Side-chain changes in a minibinder against molybdopterin-guanine dinucleotide biosynthesis protein B

The surface that the binder covers on molybdopterin-guanine dinucleotide biosynthesis protein B from Fretibacterium is formed by two helices, neighbouring loops and strand residues, and both ends of the target chain. It mixes hydrophobic side chains with charged groups and exposed backbone.

The target sequence, possibly one domain of the protein, is: MRPAIPGPPTVCICGHKKSGKTLLVTRLVRHLSDLGLAVGTIKHDGHDFDLDREGTDSWRHRAAGARASAVFSSKRWALFRDGEPALGTILASMADMDLILVEGLKGSAWPKIVVYGEGERPEAAEPILAVVSREPVELPYPRFRPDEVEAIAARIRSGIRDCP

The starting minibinder, of 92 residues, is: DYAEIFDALSFEKKRALLARILALLERNVPGLSERERALFEARKENRRALLGSKNEEALDWLFNLLDRFHERAFAKNERVRREYARIVREAQ

Here is the predicted structure of the unmutated complex.
Amino acid sequence: MRPAIPGPPTVCICGHKKSGKTLLVTRLVRHLSDLGLAVGTIKHDGHDFDLDREGTDSWRHRAAGARASAVFSSKRWALFRDGEPALGTILASMADMDLILVEGLKGSAWPKIVVYGEGERPEAAEPILAVVSREPVELPYPRFRPDEVEAIAARIRSGIRDCP
Amino acid sequence: DYAEIFDALSFEKKRALLARILALLERNVPGLSERERALFEARKENRRALLGSKNEEALDWLFNLLDRFHERAFAKNERVRREYARIVREAQ
């Protein structure tokens, strides 16, 4: 008799480039962290990237051909890996978070907050918890302004109850 | 809906209910799988921070997270489910 528990509740913050989704993620992280929640974030980047600074020892290891490189201290750690990501592996490393916010993945099955820029009509797969926009939109979802961070957080809180 | 009951409580009643819920879950986690126990223990300090907060929104988040855990981890445990329901209803 071993019931399965999924990892931390996960919500996607979606929208087109320059829609304000990164700003919203940042505001949510700050608000929730100030409350005492441990918040993890995942960013889906459709382009190649490198967060390591050129010339650091770890950068030099990877430049020399290392396919995986880790750095750690008593307070933090990082891991870089080449190859196709296993999202499940990323999530497992965040199992101690209370909530995970994903910037992107508009086609996923996770609940989504869709950020709607002026003149934009973003597309995202259900379930959609709310739309965030500066201007009113005629859509069948709760709508919030970008600065209504507490209300957006409350919608996320109620919305994750209904997801697997 | 337990969330509706919880939302209607005063701040002090919210904190008291959460403490009782947490105690119930802590007593029953040893009966869960190793994976479930590890997930519960991984968030121990987070729960302490939320429970001790003076911000009511933090208590609302803690309830949501504990309620979610209870629903999933103890879905087939009638004794825990009944005791959970009793604790929540007594707080009204």
């Amino acid at each position: 008799m071993r019931p399965a528990i999924p990892g931390p509740p996960t919500v996607c913050i979606c929208g087109h480039k320059k829609s304000g989704k990164t700003l919203l993620v940042t505001r949510l992280v700050r608000h929730l962290s100030d409350l005492g929640l441990a918040v993890g974030t995942i960013k889906h980047d459709g382009h190649d990237f490198d967060l390591d600074r050129e010339g650091t020892d770890s950068w030099r290891h990877r430049a020399a051909g290392a396919r995986a490189s880790a750095v750690f201290s008593s307070k933090r750690w990082a891991l870089f890996r080449d190859g196709e990501p296993a999202l499940g592996t990323i999530l497992a490393s965040m199992a101690d978070m209370d909530l995970i916010l994903v910037e992107g993945l508009k086609g996923s099955a996770w609940p989504k907050i869709v950020v709607y820029g002026e003149g934009e009509r973003p597309e995202a797969a259900e379930p959609i918890l709310a739309v965030v926009s500066r201007e009113p939109v005629e859509l069948p979802y709760p709508r919030f302004r970008p600065d209504e961070v507490e209300a957006i957080a409350a919608r996320i809180r109620s919305g994750i109850r209904d997801c697997p | 809906d337990y969330a509706e009951i919880f939302d209607a409580l005063s701040f002090e009643k919210k904190r008291a209910l959460l403490a009782r819920i947490l105690a119930l879950l802590e007593r029953n986690v040893p009966g869960l799988s190793e994976r479930e126990r590890a997930l519960f223990e991984a968030r121990k300090e987070n729960r302490r921070a939320l429970l001790g907060s003076k911000n009511e929104e933090a208590l609302d988040w803690l309830f949501n997270l504990l309620d979610r855990f209870h629903e999933r981890a103890f879905a087939k445990n009638e004794r825990v489910r009944r005791e959970y329901a009793r604790i929540v209803r007594e707080a009204q």

All structures and outcomes here come from computation rather than experiment. The binder's third helix lies along the target loops around G36 and D96, and its fourth meets the target helices bearing L32 and R157. Each step applies one change to the best design so far, initially the starting sequence, and is judged against it.

The first step, L50->H, replaces a third-helix leucine that rests against target G36 and L37. With this change, the binder is predicted to bind less avidly. Histidine keeps the packing and adds hydrogen bonds to the backbone of both residues, but these perhaps fail to repay the cost of partly burying a polar ring.

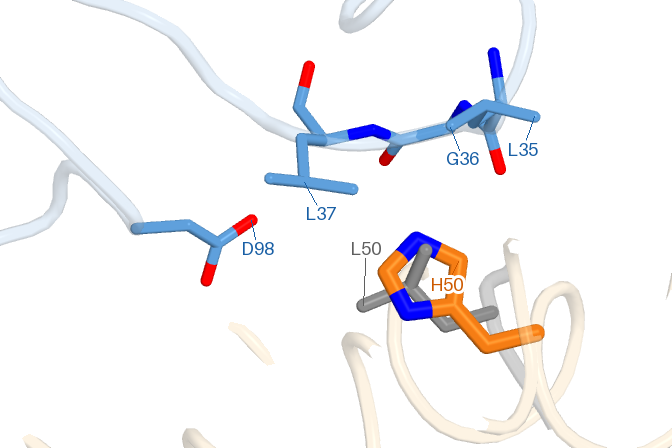
L50->H near target L35, G36, L37 and D98, with the old side chain gray, the new one orange and target residues blue. The close-ups each come from a single predicted structure, whose polar contacts are dashed; the text follows the consensus of the predictions, so the two can differ.

L50->A shortens the same leucine beside target G36 and L37 to a methyl group. Predicted binding is about as tight as before. Alanine makes no steady contact, and elsewhere some packing is lost while binder D7 gains a salt bridge with target R161. The leucine seems dispensable, but with no advantage to alanine it stays.

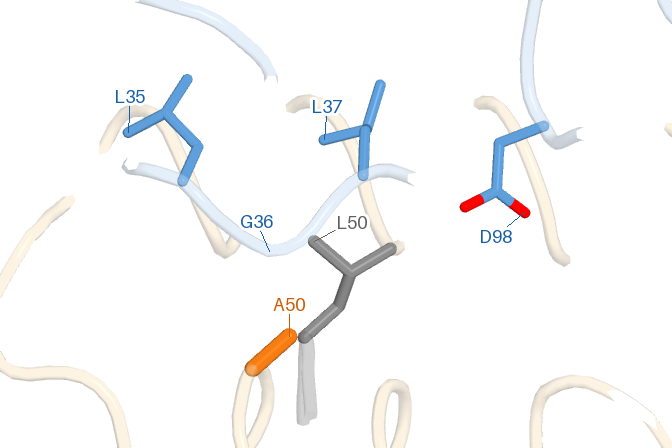
L50->A beside target L35, G36, L37 and D98.

E36->Q removes the charge from a third-helix glutamate that has no steady target contact. The modelled complex is about as tight as that of the best design so far. Glutamine lies against target I5, apparently too peripheral a contact to matter.

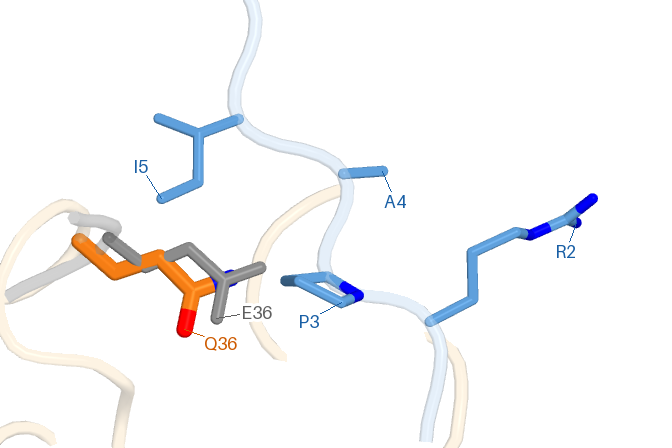
E36->Q with target R2, P3, A4 and I5.

E36->A trims away most of that unengaged glutamate. Carrying alanine, the binder is expected to bind much as before. This small residue also meets target I5, which suggests that the contact requires little reach and brings little benefit.

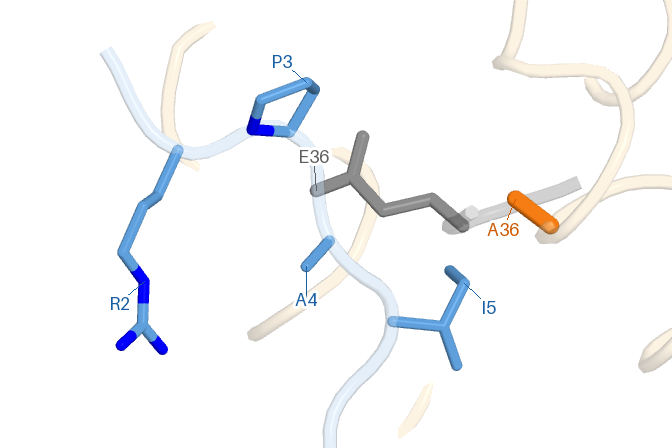
E36->A beside target R2 through I5.

In the fourth helix, F69->Y adds a hydroxyl to a ring with no lasting hold on the target. Predicted avidity is essentially unchanged. Tyrosine reaches target P6, and binder E57 gains a salt bridge with target R157, yet the added contacts seem to bring no net gain.

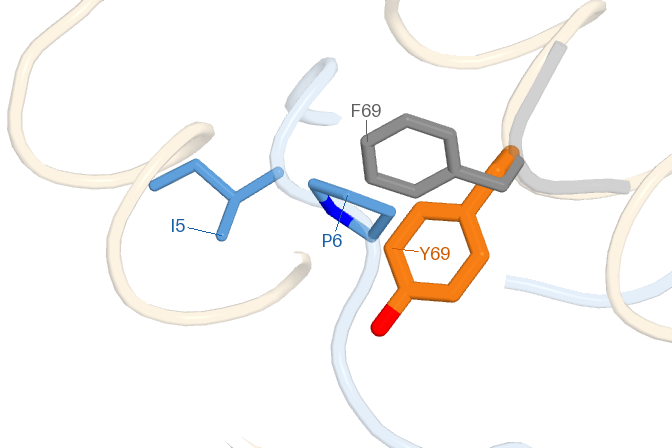
F69->Y with target I5 and P6.

R72->Y replaces a fourth-helix arginine that hydrogen bonds to the backbone of target P164. Computed binding stays level with the best design so far. The ring settles against target A4, I5 and P6, so packing at one end of the target chain may offset the bond lost at the other.

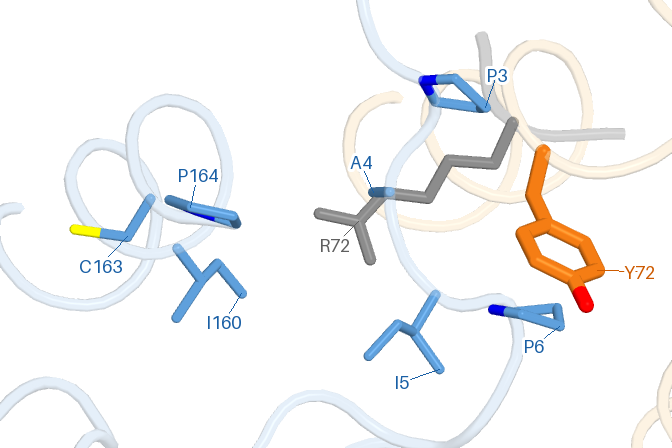
R72->Y among target P3 through P6, I160, C163 and P164.

D60->L removes a fourth-helix aspartate that lies against target R157 and forms a salt bridge with it. The resulting complex is predicted to hold about equally well. Leucine still touches the arginine, and nonpolar contact may substitute for an ion pair of modest worth.

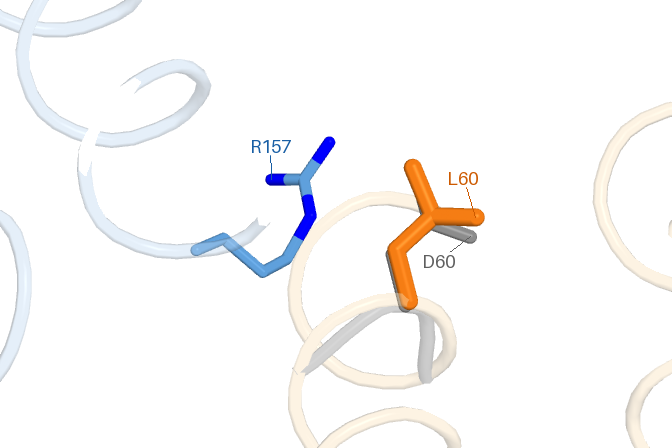
D60->L beside target R157.

W61->L exchanges a fourth-helix tryptophan, nestled among target L32, L37, I156 and R157, for an aliphatic residue. Carrying leucine, the binder is predicted to bind far worse. Contact with target L37 and R157 survives, but that with L32 and I156 goes. Although binder L65 and R68 gain packing on target I160, the broad indole seems necessary to cover this hydrophobic patch.

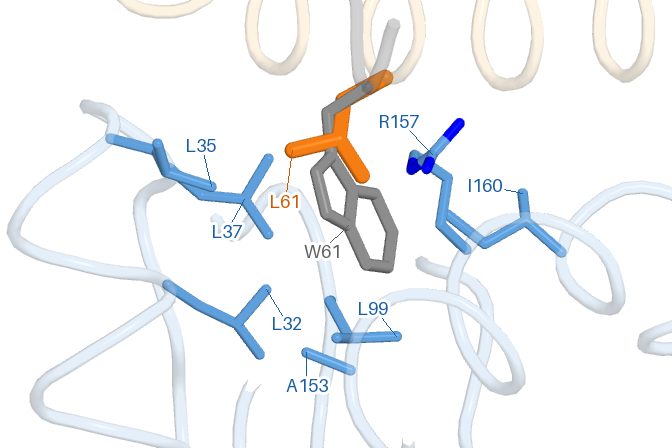
W61->L among target L32, L35, L37, L99, A153, R157 and I160.

E36->R reverses the charge of the third-helix glutamate, which has no stable partner on the target. With arginine, the binder is expected to bind about as avidly as before. The new side chain only grazes target I5 and P6, suggesting that charge matters little here.

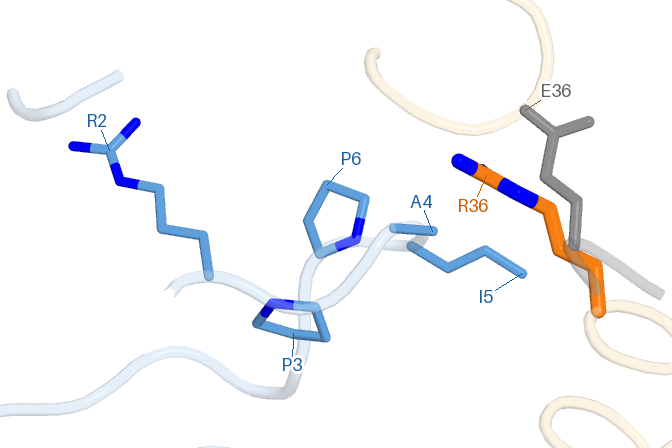
E36->R beside target R2 through P6.

W61->V puts a beta-branched residue in place of the tryptophan that contacts target L32, L37, I156 and R157. Modelled binding is far looser. Valine reaches only L37 and R157 of that group, and binder E57 loses its hold on target H31 while pairing with target R157. As with leucine, hydrophobicity without sufficient bulk appears inadequate.

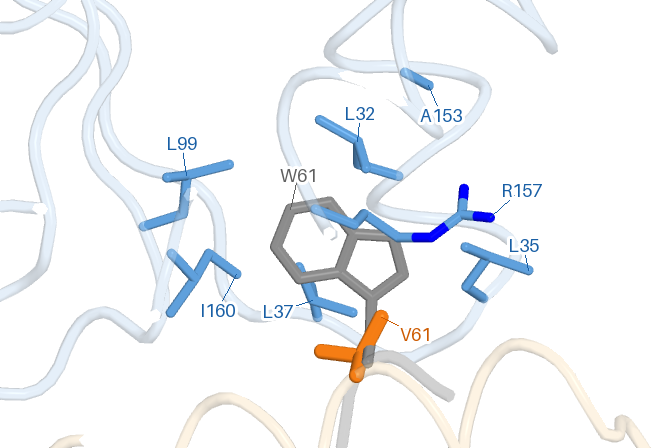
W61->V among target L32, L35, L37, L99, A153, R157 and I160.

R72->N substitutes a short amide for the arginine bonded to the backbone of target P164. The computed complex is about as tight as before. Asparagine hydrogen bonds to target R2 and touches P6, apparently another even exchange of partners. The starting sequence remains the best design so far.

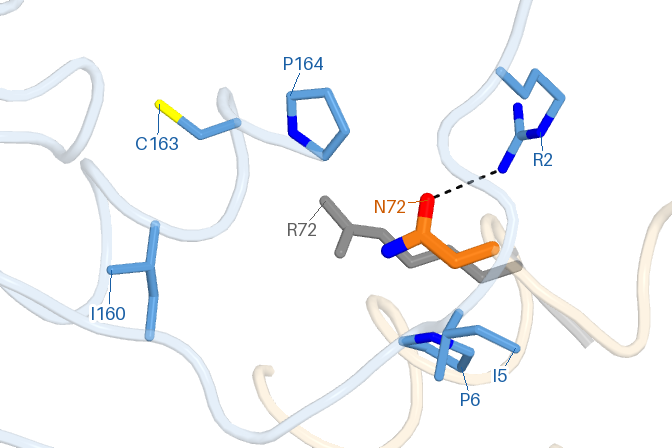
R72->N with target R2, I5, P6, I160, C163 and P164.

N64->T alters a fourth-helix asparagine that sits against target R157 and I160 and hydrogen bonds to the R157 backbone. Carrying threonine, the binder is predicted to bind better, and the change is carried forward. The hydrogen bond disappears while the packing remains. Threonine's methyl group may suit the isoleucine and the aliphatic stem of the arginine better than a polar amide does.

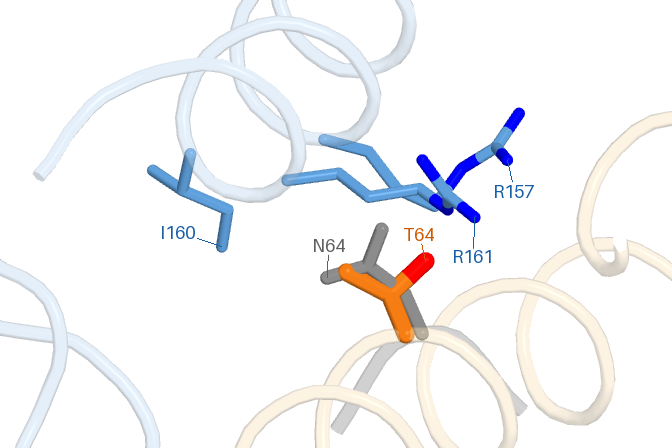
N64->T beside target R157, I160 and R161.

On this new background, N46->R replaces a third-helix asparagine that touches target D98 and hydrogen bonds both to it and to the backbone of target D96. With arginine, the binder is expected to bind more avidly, and this change is also kept. The new residue preserves the backbone bond, forms a salt bridge with D98 and extends to target A38. A long, positively charged side chain plausibly complements this acidic loop.

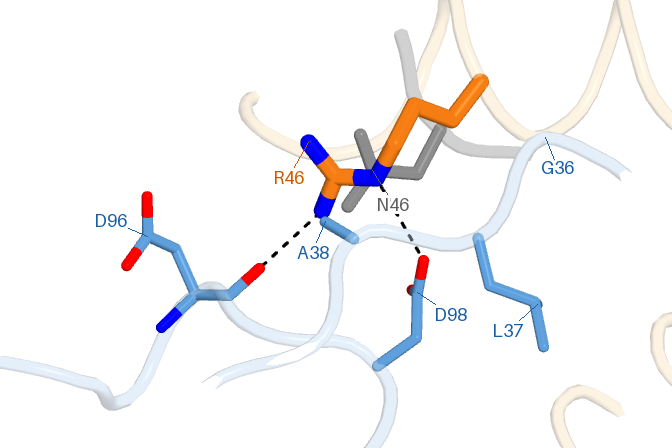
N46->R with target G36, L37, A38, D96 and D98.

R72->E reverses the charge of an arginine that now touches target P6 and P164 and bonds to the backbone of C163 and P164. Predicted binding is comparable to that of the best design so far. Glutamate retains only the P6 contact, implying that the bonds to the target's tail contribute little.

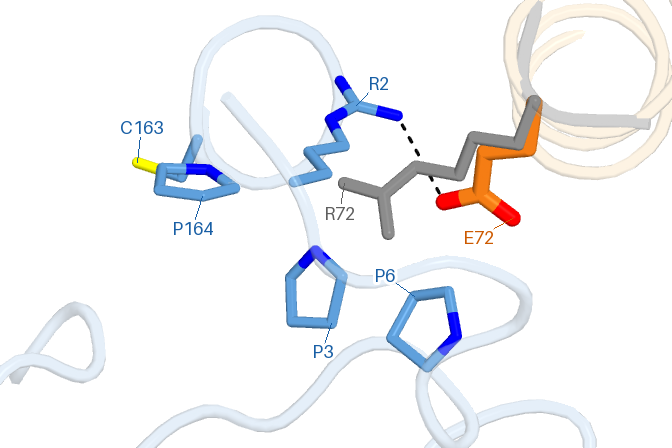
R72->E with target R2, P3, P6, C163 and P164.

E36->I places a hydrophobic residue at the third-helix glutamate, which in the current design rests against target I5. The complex is predicted to be far weaker. No reliable binding pose emerges, so contacts cannot explain the result. Beta branching might disturb this part of the helix as glutamine, alanine and arginine would not, but those were tried on the starting background, and the cause remains uncertain.

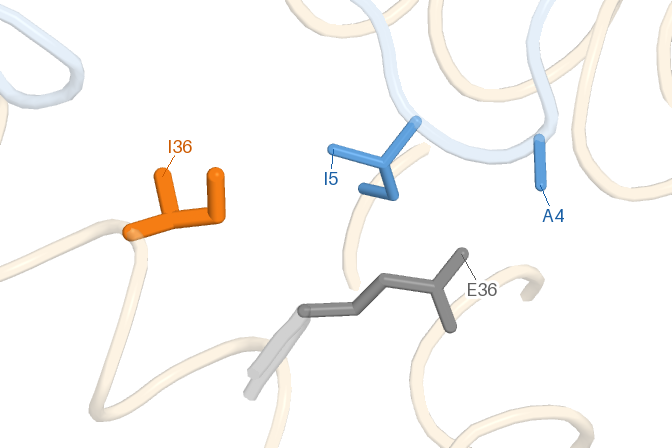
E36->I, overlaid on the earlier design's pose, with target A4 and I5.

L39->Q introduces an amide where a third-helix leucine meets target A95. Carrying glutamine, the binder is computed to bind much like the best design so far. The side chain merely brushes A95, so the original packing is probably a minor contribution.

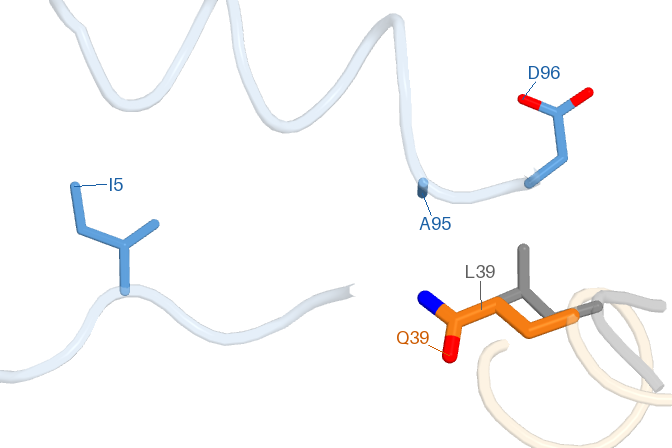
L39->Q near target I5, A95 and D96.

R43->Q shortens and neutralises a third-helix arginine that hydrogen bonds to the backbone of target A95 and M97. Expected avidity is about the same. Glutamine makes only faint contact with target A95, D96 and M97, and binder R72 loses its bond to target C163. Water may satisfy these backbone groups nearly as well.

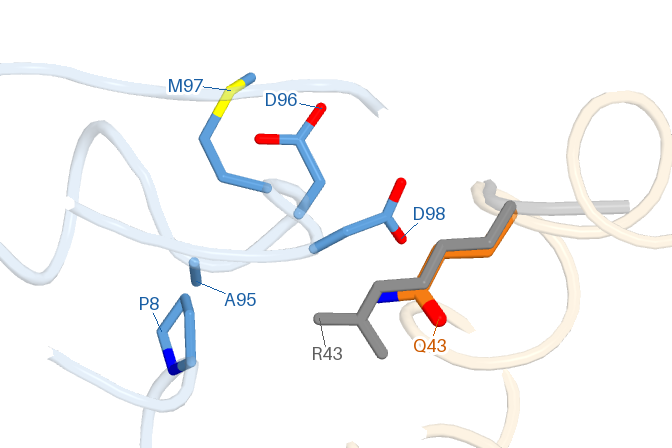
R43->Q with target P8 and A95 through D98.

The best design overall carries N46->R/N64->T and is predicted to bind far better than the starting design, with a confidently modelled interface.

Its sequence is: DYAEIFDALSFEKKRALLARILALLERNVPGLSERERALFEARKERRRALLGSKNEEALDWLFTLLDRFHERAFAKNERVRREYARIVREAQ

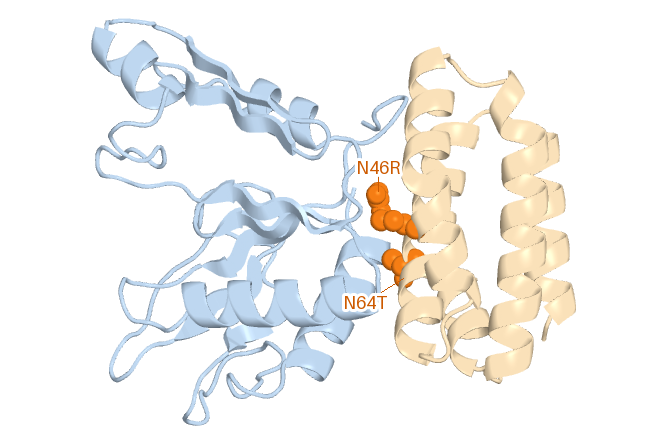
The whole final complex, with the target pale blue, the binder pale orange and the side chains of N46->R/N64->T as orange spheres.

The predictions favor a binder anchored by a large aromatic residue at position 61, where tryptophan in the final design contacts target L32, L37, L99, I156, R157 and I160. Beside it, they favor a compact, partly nonpolar threonine at binder position 64 against target R157 and I160. At binder position 46 they favor a long cationic side chain that can pair with target D98 while bonding to the D96 backbone.

Binder positions 39, 43, 60, 69 and 72 tolerate the substitutions tried, and new contacts with the target's N-terminal segment bring no predicted gain. The changes to avoid are smaller aliphatic residues at binder position 61, histidine at 50 and, for less certain reasons, isoleucine at 36. On this surface, the predictions reward hydrophobic fit and a well-placed charge more than additional hydrogen bonds to backbone.